Designing a small binder for a Planctomycetota response regulator

How does a small helical protein hold a surface where oily and charged groups lie side by side? This site, on a response regulator from Planctomycetota, mixes exposed aromatic and aliphatic side chains with glutamates, a glutamine and a lysine. A binder has to cover the first kind without leaving the second short of polar partners.

Target sequence: MNNILIVDDECQIREVIKFFLEKQGYRIFEASNGFKAIELCKLNEFDAVIADIYMPGMDGIKFIEELLKFSPKTKVIAISGGEQCHFFSSGLPLASAMHRGALYSLKKPINMEELLNIIKEIVVSES

Starting binder, 72 residues: SRLMRKYDELQEVLKKLERFAKEEDFEETDHYRKLLEIFKGQIEEKSVDPDDLLEFMRRTQKRMRKFLRRIQ

Folding the sequences together gives this model.
Amino acid sequence: MNNILIVDDECQIREVIKFFLEKQGYRIFEASNGFKAIELCKLNEFDAVIADIYMPGMDGIKFIEELLKFSPKTKVIAISGGEQCHFFSSGLPLASAMHRGALYSLKKPINMEELLNIIKEIVVSES
Amino acid sequence: SRLMRKYDELQEVLKKLERFAKEEDFEETDHYRKLLEIFKGQIEEKSVDPDDLLEFMRRTQKRMRKFLRRIQ
């Protein structure tokens, strides 16, 4: 059973991702912020972590940094903010996440087919 | 095509949900409006299995109807 963690402060986003991933047979854990996500990652091993980098409080880049200090093999999928953030360079936050060790990046609105393909690739490579 | 007809059905279900959310003014309206925006994007991008999305949308409709009965 492959364990996936979803880290996003928006419960609608987590609900949608969870629904489609559970249809594929993944076991889904959720965290609404980086602090809760770190706690879960210390108690569990996840095959993949899907993390929104624009969370209030502990930002997602900081979360990725801290996660990889104690779990450097964990595969991270960074998700950037949606069109509400088009006043910022949409590439800069994703580039920062990739620099800090994220393996994959996606922009909101999330293409679920693309996300599912990324997770499948991660799971196949770990078997 | 068969696939195009499935997306037409999804659009019709989405319109019904949007009318329901607009006509029924309740506290969780913003929650469901946000979820419906996600469904709309998925239909437009054709980014998910349409049978799975239809199942999700019908489950959402059931939840919205349950909530209305509780506040009446």
């Amino acid at each position: 059973m492959n364990n996936i963690l979803i880290v996003d402060d928006e419960c609608q986003i987590r609900e949608v991702i969870k629904f489609f991933l559970e249809k594929q047979g993944y076991r889904i854990f959720e965290a609404s912020n980086g602090f809760k996500a770190i706690e879960l990652c210390k108690l569990n091993e996840f095959d993949a972590v899907i993390a929104d980098i624009y969370m209030p409080g502990m930002d997602g880049i900081k979360f990725i940094e801290e996660l990889l200090k104690f779990s450097p093999k964990t595969k991270v999928i960074a998700i950037s903010g949606g069109e509400q953030c088009h006043f910022f360079s949409s590439g800069l936050p994703l580039a920062s996440a990739m620099h800090r060790g994220a393996l994959y990046s996606l922009k909101k609105p999330i293409n679920m087919e693309e996300l599912l393909n990324i997770i499948k690739e991660i799971v196949v490579s770990e078997s | 095509s068969r696939l195009m007809r499935k997306y037409d059905e999804l659009q019709e279900v989405l319109k019904k949900l949007e009318r329901f959310a607009k006509e029924e003014d309740f506290e969780e309206t913003d929650h469901y409006r946000k979820l419906l925006e996600i469904f709309k994007g998925q239909i437009e991008e054709k980014s998910v299995d349409p049978d799975d999305l239809l199942e999700f949308m019908r489950r959402t409709q059931k939840r919205m109807r349950k909530f209305l009965r509780r506040i009446q």

All structures and outcomes here are computed, and each verdict on binding rests on a predicted rating of the interface, not a measurement. Each step mutates one binder residue in the reference, the best design so far.

Step 1. Binder Phe56, in helix 3, lies against target Glu15, Val16, Phe19 and Phe20. What does p.Phe56Ile do?

Result: The predicted effect is strongly negative. Isoleucine reaches the same four residues, but the binder shifts and its His31 and Lys34 trade target Gln12 for Glu10. A branched chain probably cannot fill the space as a flat ring does.

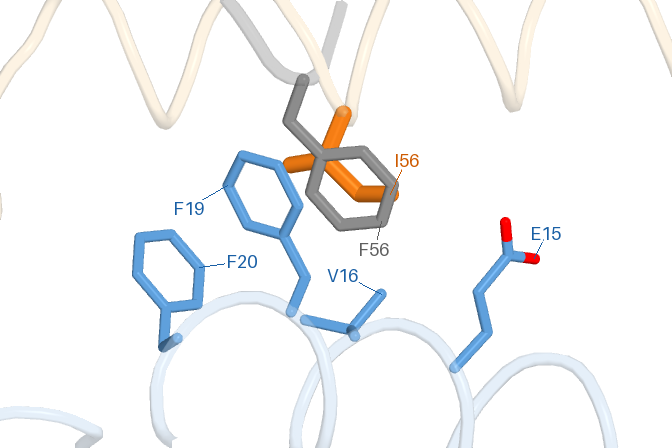
p.Phe56Ile beside target Glu15, Val16, Phe19 and Phe20, with the old side chain gray, the new one orange and target residues blue. Here and below, any dashes link polar atoms that lie close in one sampled model; some don't hold up in repeat predictions, and the text doesn't count them.

Step 2. How does p.Phe56Thr fare against those same four target residues?

Result: Again the predicted effect is strongly negative, and no reliable binding arrangement emerges. Threonine is smaller still and partly polar, so both substitutions suggest a need for a broad nonpolar surface.

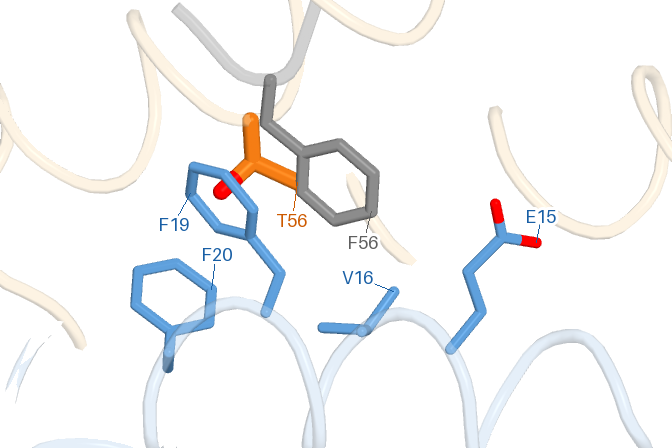
p.Phe56Thr with target Glu15, Val16, Phe19 and Phe20.

Step 3. Val48, in the binder's loop between helices 2 and 3, touches target Phe20 and Met112. What follows from p.Val48Arg?

Result: A large negative effect is predicted, with the binder's placement uncertain. A long, charged side chain is probably costly to bury between two oily ones.

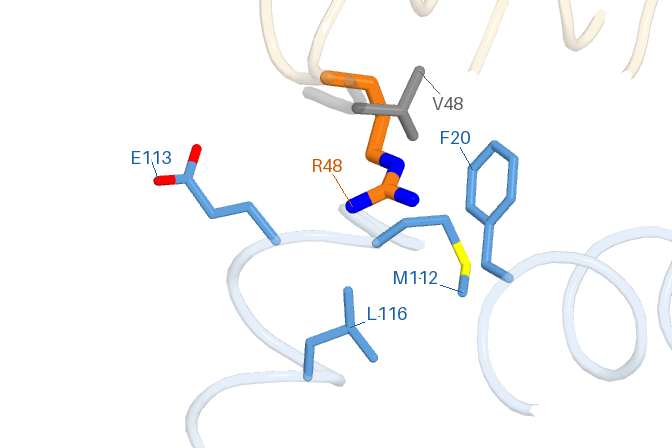
p.Val48Arg with target Phe20, Met112, Glu113 and Leu116.

Step 4. Binder Lys34, in helix 2, rests on target Gln12. What happens with p.Lys34Gln?

Result: The predicted effect is sharply negative, and the complex cannot be modelled with confidence. One contact hardly explains this, though the lost positive charge may matter near target Glu10.

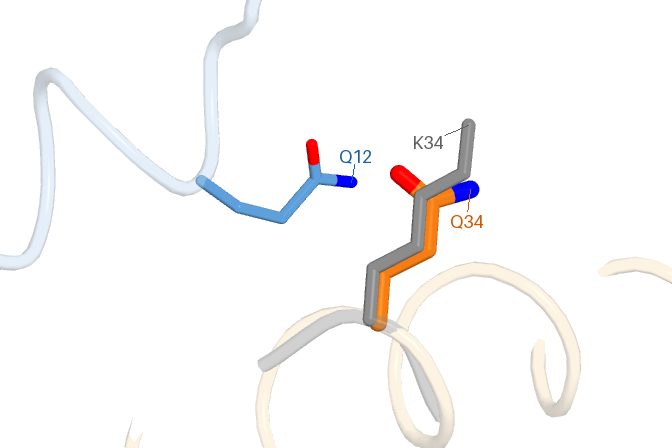
p.Lys34Gln, laid onto the earlier design's pose, with target Gln12.

Step 5. Neighbouring Leu35 also touches target Gln12. What does p.Leu35Tyr bring?

Result: Its predicted effect is plainly negative. Tyrosine keeps Gln12 and hydrogen-bonds to target Glu15, yet binder Phe56 loses target Phe20. The ring may gain its polar bond at the expense of central packing.

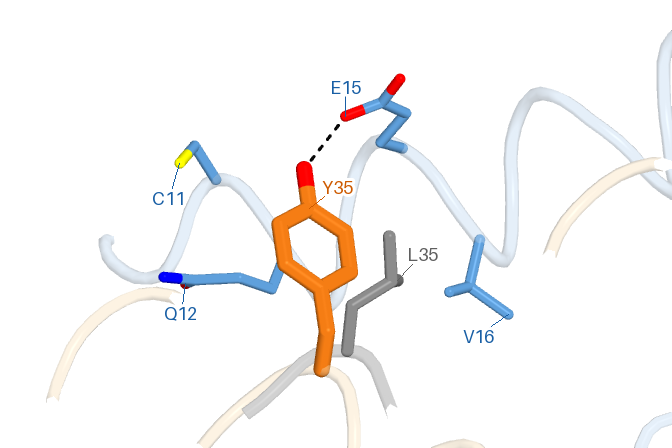
p.Leu35Tyr with target Cys11, Gln12, Glu15 and Val16.

Step 6. Binder His31, in helix 2, touches target Gln12 and hydrogen-bonds to it. How does p.His31Val compare?

Result: The prediction is strongly negative and yields no dependable pose. Valine is short and its side chain cannot hydrogen-bond, which likely leaves this polar edge unsupported.

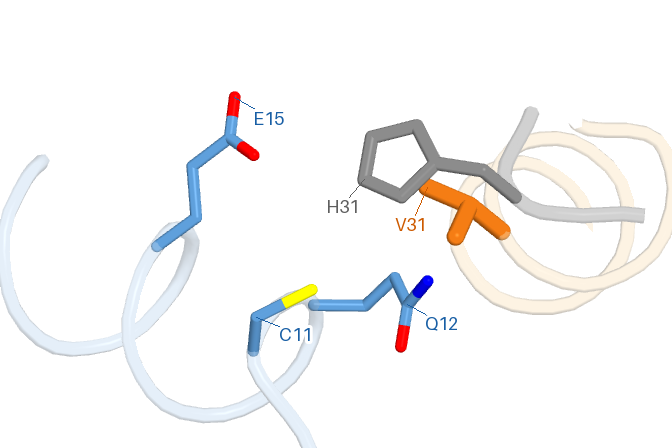
p.His31Val, laid onto the earlier design's pose, with target Cys11, Gln12 and Glu15.

Step 7. Back at binder Leu35, beside target Gln12, what does p.Leu35Trp do?

Result: A clear negative effect is predicted. Tryptophan touches target Gln12 and Glu15, while binder Asp52 and Phe56 both lose target Phe20. As with tyrosine, a ring here seems to disturb the seating of helix 3.

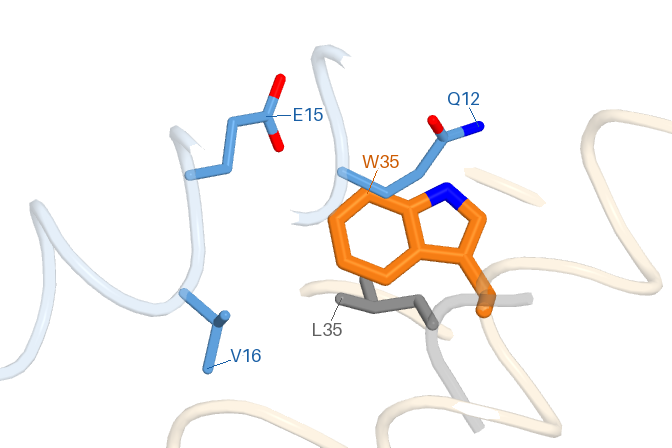
p.Leu35Trp with target Gln12, Glu15 and Val16.

Step 8. Binder Ile38, in helix 2, meets target Gln12, Ile13 and Val16. What comes of p.Ile38Trp?

Result: The predicted effect is plainly negative. Tryptophan keeps Val16 and reaches target Phe20 but gives up Gln12 and Ile13, and binder His31 loses its hydrogen bond to Gln12. The indole is probably too bulky for isoleucine's place.

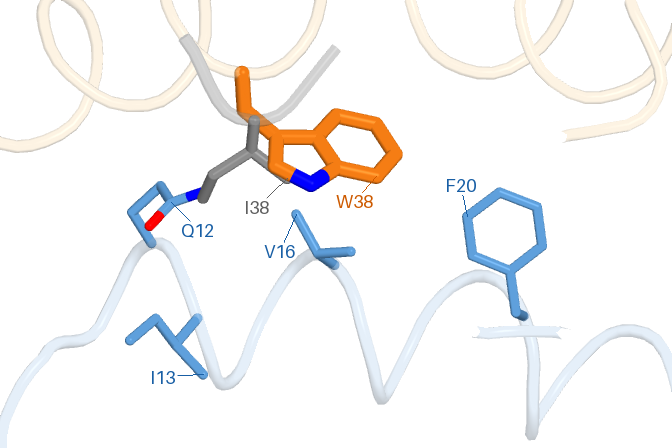
p.Ile38Trp with target Gln12, Ile13, Val16 and Phe20.

Step 9. Binder Gly41, further along helix 2, has no stable target contact. What does p.Gly41His change?

Result: The predicted effect is clearly positive, and this design becomes the reference. Histidine settles against target Pro109, although binder Ser47 loses target Asn111. Rings pack well on proline, and replacing glycine may also steady the helix.

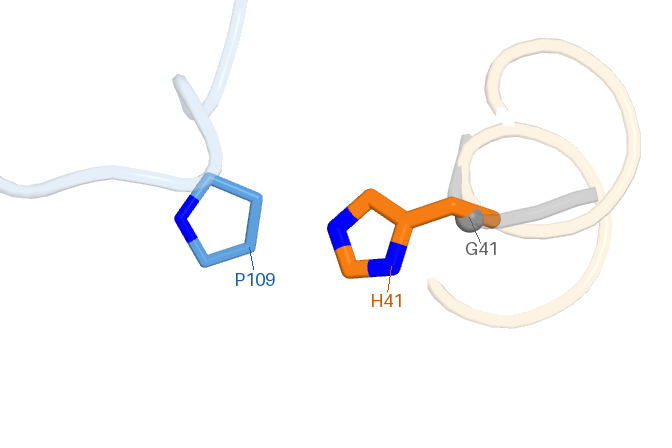
p.Gly41His with target Pro109.

Step 10. Binder His31 now touches target Cys11 and Gln12 and hydrogen-bonds to Glu15. How does p.His31Phe fare?

Result: Here the predicted effect is clearly negative. Phenylalanine touches all three but forms no hydrogen bond. Together with valine, it suggests that histidine's polar nitrogens matter as well as its ring.

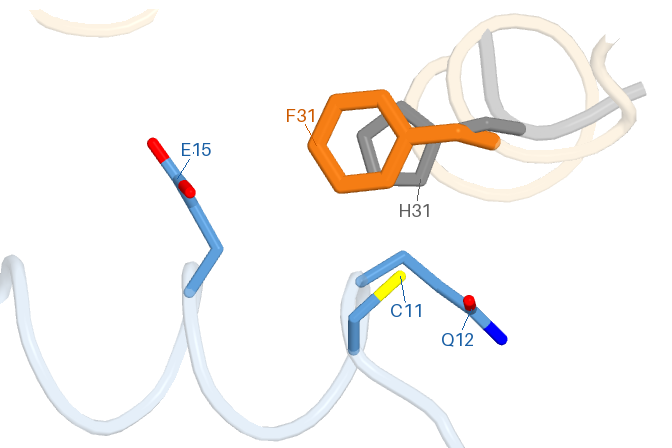
p.His31Phe with target Cys11, Gln12 and Glu15.

Step 11. Binder Asp52, in helix 3, touches target Phe20 and forms a salt bridge with Lys23. What does p.Asp52Leu do?

Result: A strongly negative effect is predicted. Leucine touches both residues but cannot pair with the charge, and binder Arg59 ends up near target Lys23. Removing the acid probably leaves positive charges unbalanced.

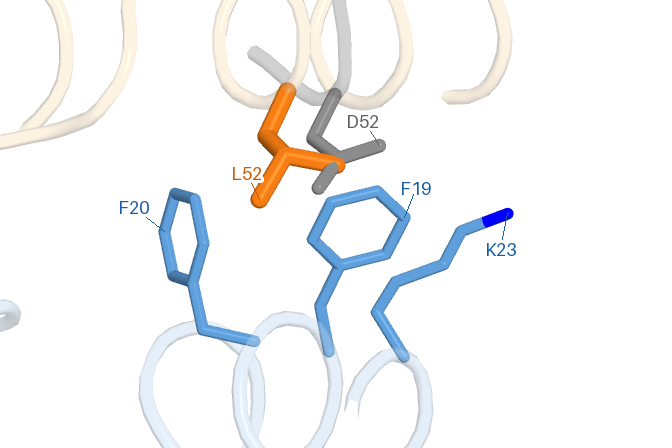
p.Asp52Leu with target Phe19, Phe20 and Lys23.

Step 12. Ser47, in the binder's loop, shares a backbone-to-backbone hydrogen bond with target Glu113. What happens with p.Ser47Asp?

Result: The predicted effect is plainly positive, so the mutation joins His41 in the reference. Aspartate keeps that bond, touches target Asn111 and hydrogen-bonds to the backbone of Met112. It probably caps the start of that target helix, where exposed backbone NH groups suit a carboxylate. Binder Asp52 meanwhile loses its salt bridge.

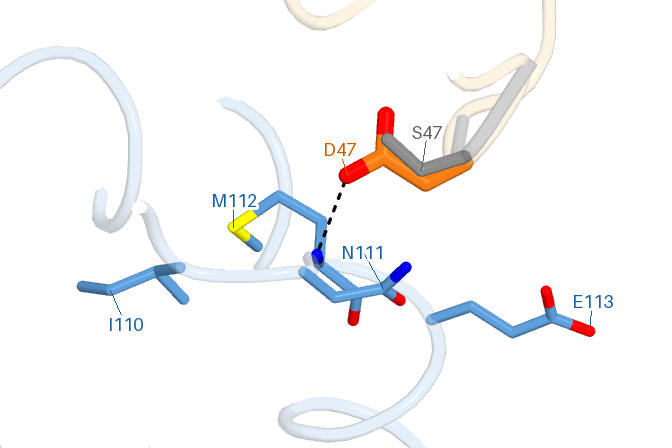
p.Ser47Asp with target Ile110, Asn111, Met112 and Glu113.

Step 13. Binder Asp52 still touches target Phe20 and Lys23. How does p.Asp52Phe compare?

Result: The predicted effect is heavily negative, with no trustworthy placement. Even without a steady salt bridge, a small acid seems to suit this spot better than a hydrophobic group.

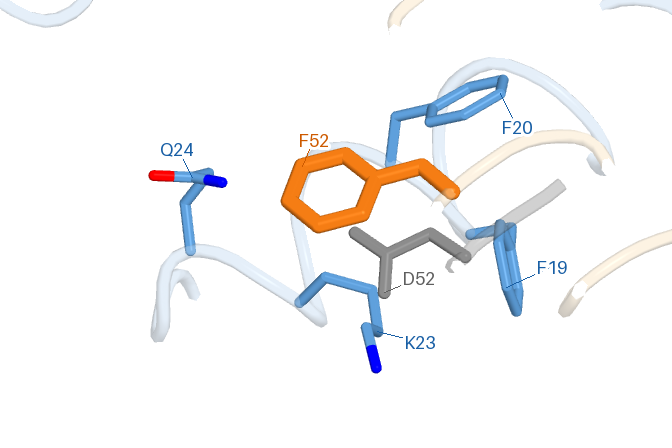
p.Asp52Phe with target Phe19, Phe20, Lys23 and Gln24.

Step 14. What about p.Asp52Arg, beside the same target Phe20 and Lys23?

Result: This too has a large negative predicted effect and leaves the pose unresolved. Arginine would likely repel Lys23. All three replacements remove the negative charge and add bulk, so either could contribute.

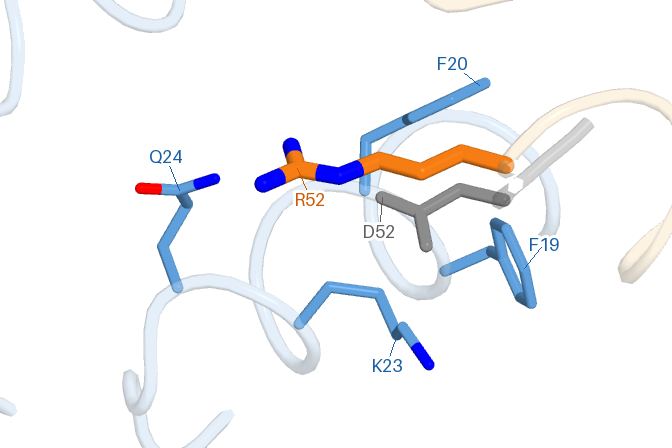
p.Asp52Arg with target Phe19, Phe20, Lys23 and Gln24.

Step 15. Binder His41 lies on target Pro109. What does p.His41Phe do?

Result: The predicted effect is about neutral, and His41 stays. Phenylalanine keeps Pro109, and binder Asp47 adds packing on target Met112. Either ring seems to serve, so histidine's polarity probably matters little here.

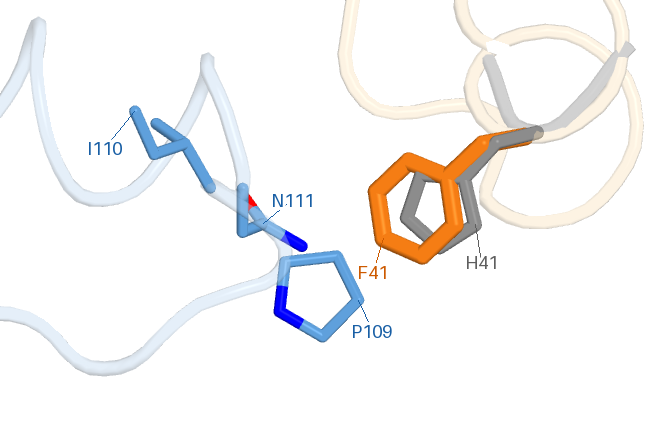
p.His41Phe with target Pro109, Ile110 and Asn111.

Step 16. Binder Asp47 touches target Asn111 and bonds to the backbones of Met112 and Glu113. What follows from p.Asp47Gly?

Result: The prediction is strongly negative. Glycine only grazes Glu113, while binder Gln42 and Arg59 lose target Phe20 and Phe19, respectively. With no side chain to anchor it, the loop probably loosens.

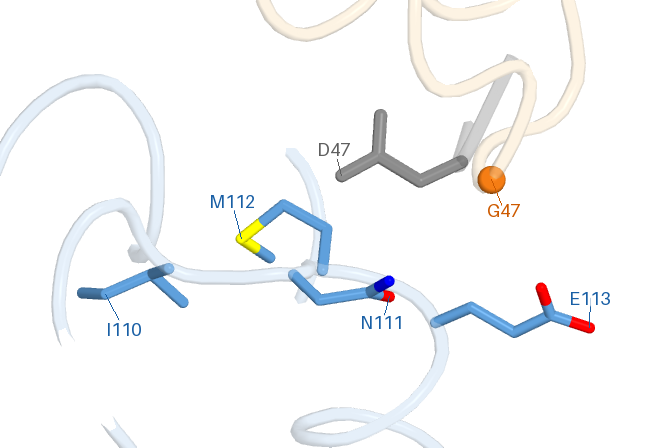
p.Asp47Gly with target Ile110, Asn111, Met112 and Glu113.

Step 17. Binder Lys6, in helix 1, makes no lasting target contact. What does p.Lys6Ala do?

Result: A clear positive effect is predicted, and Ala6 is carried into the reference. Alanine makes no steady contact either, while binder His31 gains target Cys11 and loses a hydrogen bond to Gln12. The contacts do not explain the gain, though alanine may stabilize the helix.

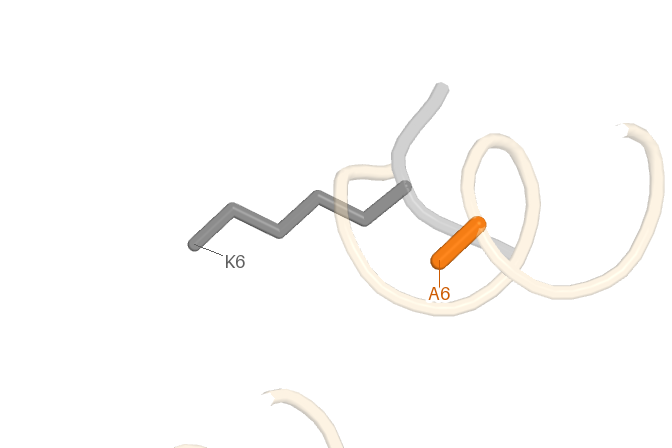
p.Lys6Ala, with the old binder laid onto the new pose and no target residue close enough to draw.

Step 18. Binder Leu35 now only brushes target Gln12, Glu15 and Val16. How does p.Leu35His fare?

Result: The predicted effect is plainly negative. Histidine touches Gln12 and hydrogen-bonds to Glu15, but binder His31 loses its own bond to Glu15 and Leu53 loses target Phe20. Every ring tried here costs a Phe20 contact, suggesting that shape matters more than an added bond.

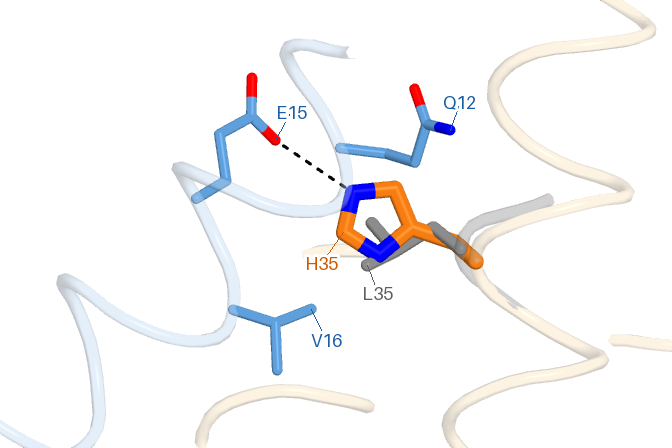
p.Leu35His with target Gln12, Glu15 and Val16.

Step 19. Binder Lys16, in helix 1, has no regular contact with the target. What does p.Lys16Arg change?

Result: The predicted effect is essentially neutral, so Lys16 remains. Arginine keeps the charge and likewise finds no steady target partner.

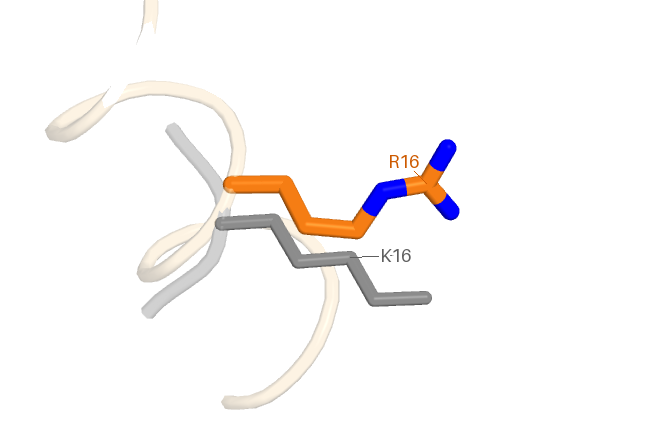
p.Lys16Arg, with no target residue close enough to draw.

The best design overall carries p.Lys6Ala/p.Gly41His/p.Ser47Asp. Its modelled interface is confident and rates far above that of the starting binder.

Final binder: SRLMRAYDELQEVLKKLERFAKEEDFEETDHYRKLLEIFKHQIEEKDVDPDDLLEFMRRTQKRMRKFLRRIQ

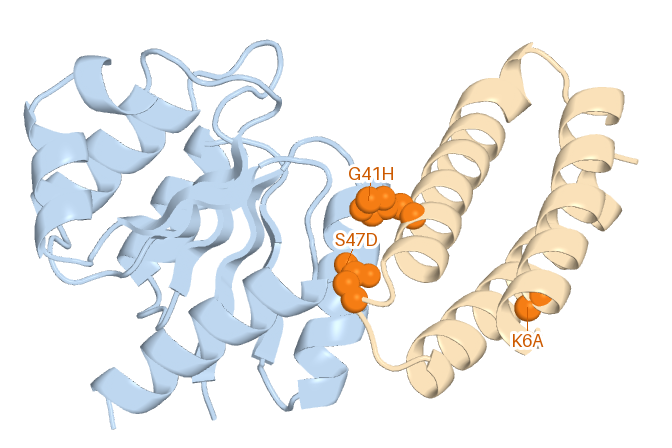
The whole final complex, with the target pale blue, the binder pale orange and the side chains that differ from the start as orange spheres.

What, then, does this target want? At the centre, the predictions favor an aromatic ring at binder position 56, against target Val16, Phe19 and Phe20, with compact aliphatic residues at binder positions 35, 38 and 48. Around that core they favor binder His31 for hydrogen bonding near target Gln12 and Glu15, Lys34 beside it, a ring at 41 on target Pro109, aspartate at 47 for the backbone of target Met112, and aspartate at 52 near target Lys23. Away from the interface they prefer Ala6, for uncertain reasons. Binder Glu55 and Arg63 form modelled salt bridges with target Lys23 and Glu15, respectively, but go untested.

The predictions disfavor shrinking binder position 56, putting rings at 35 or tryptophan at 38, placing arginine at 48 or glycine at 47, and removing the polarity of 31 or the charges at 34 and 52. A new contact appears to help only when the existing packing survives it.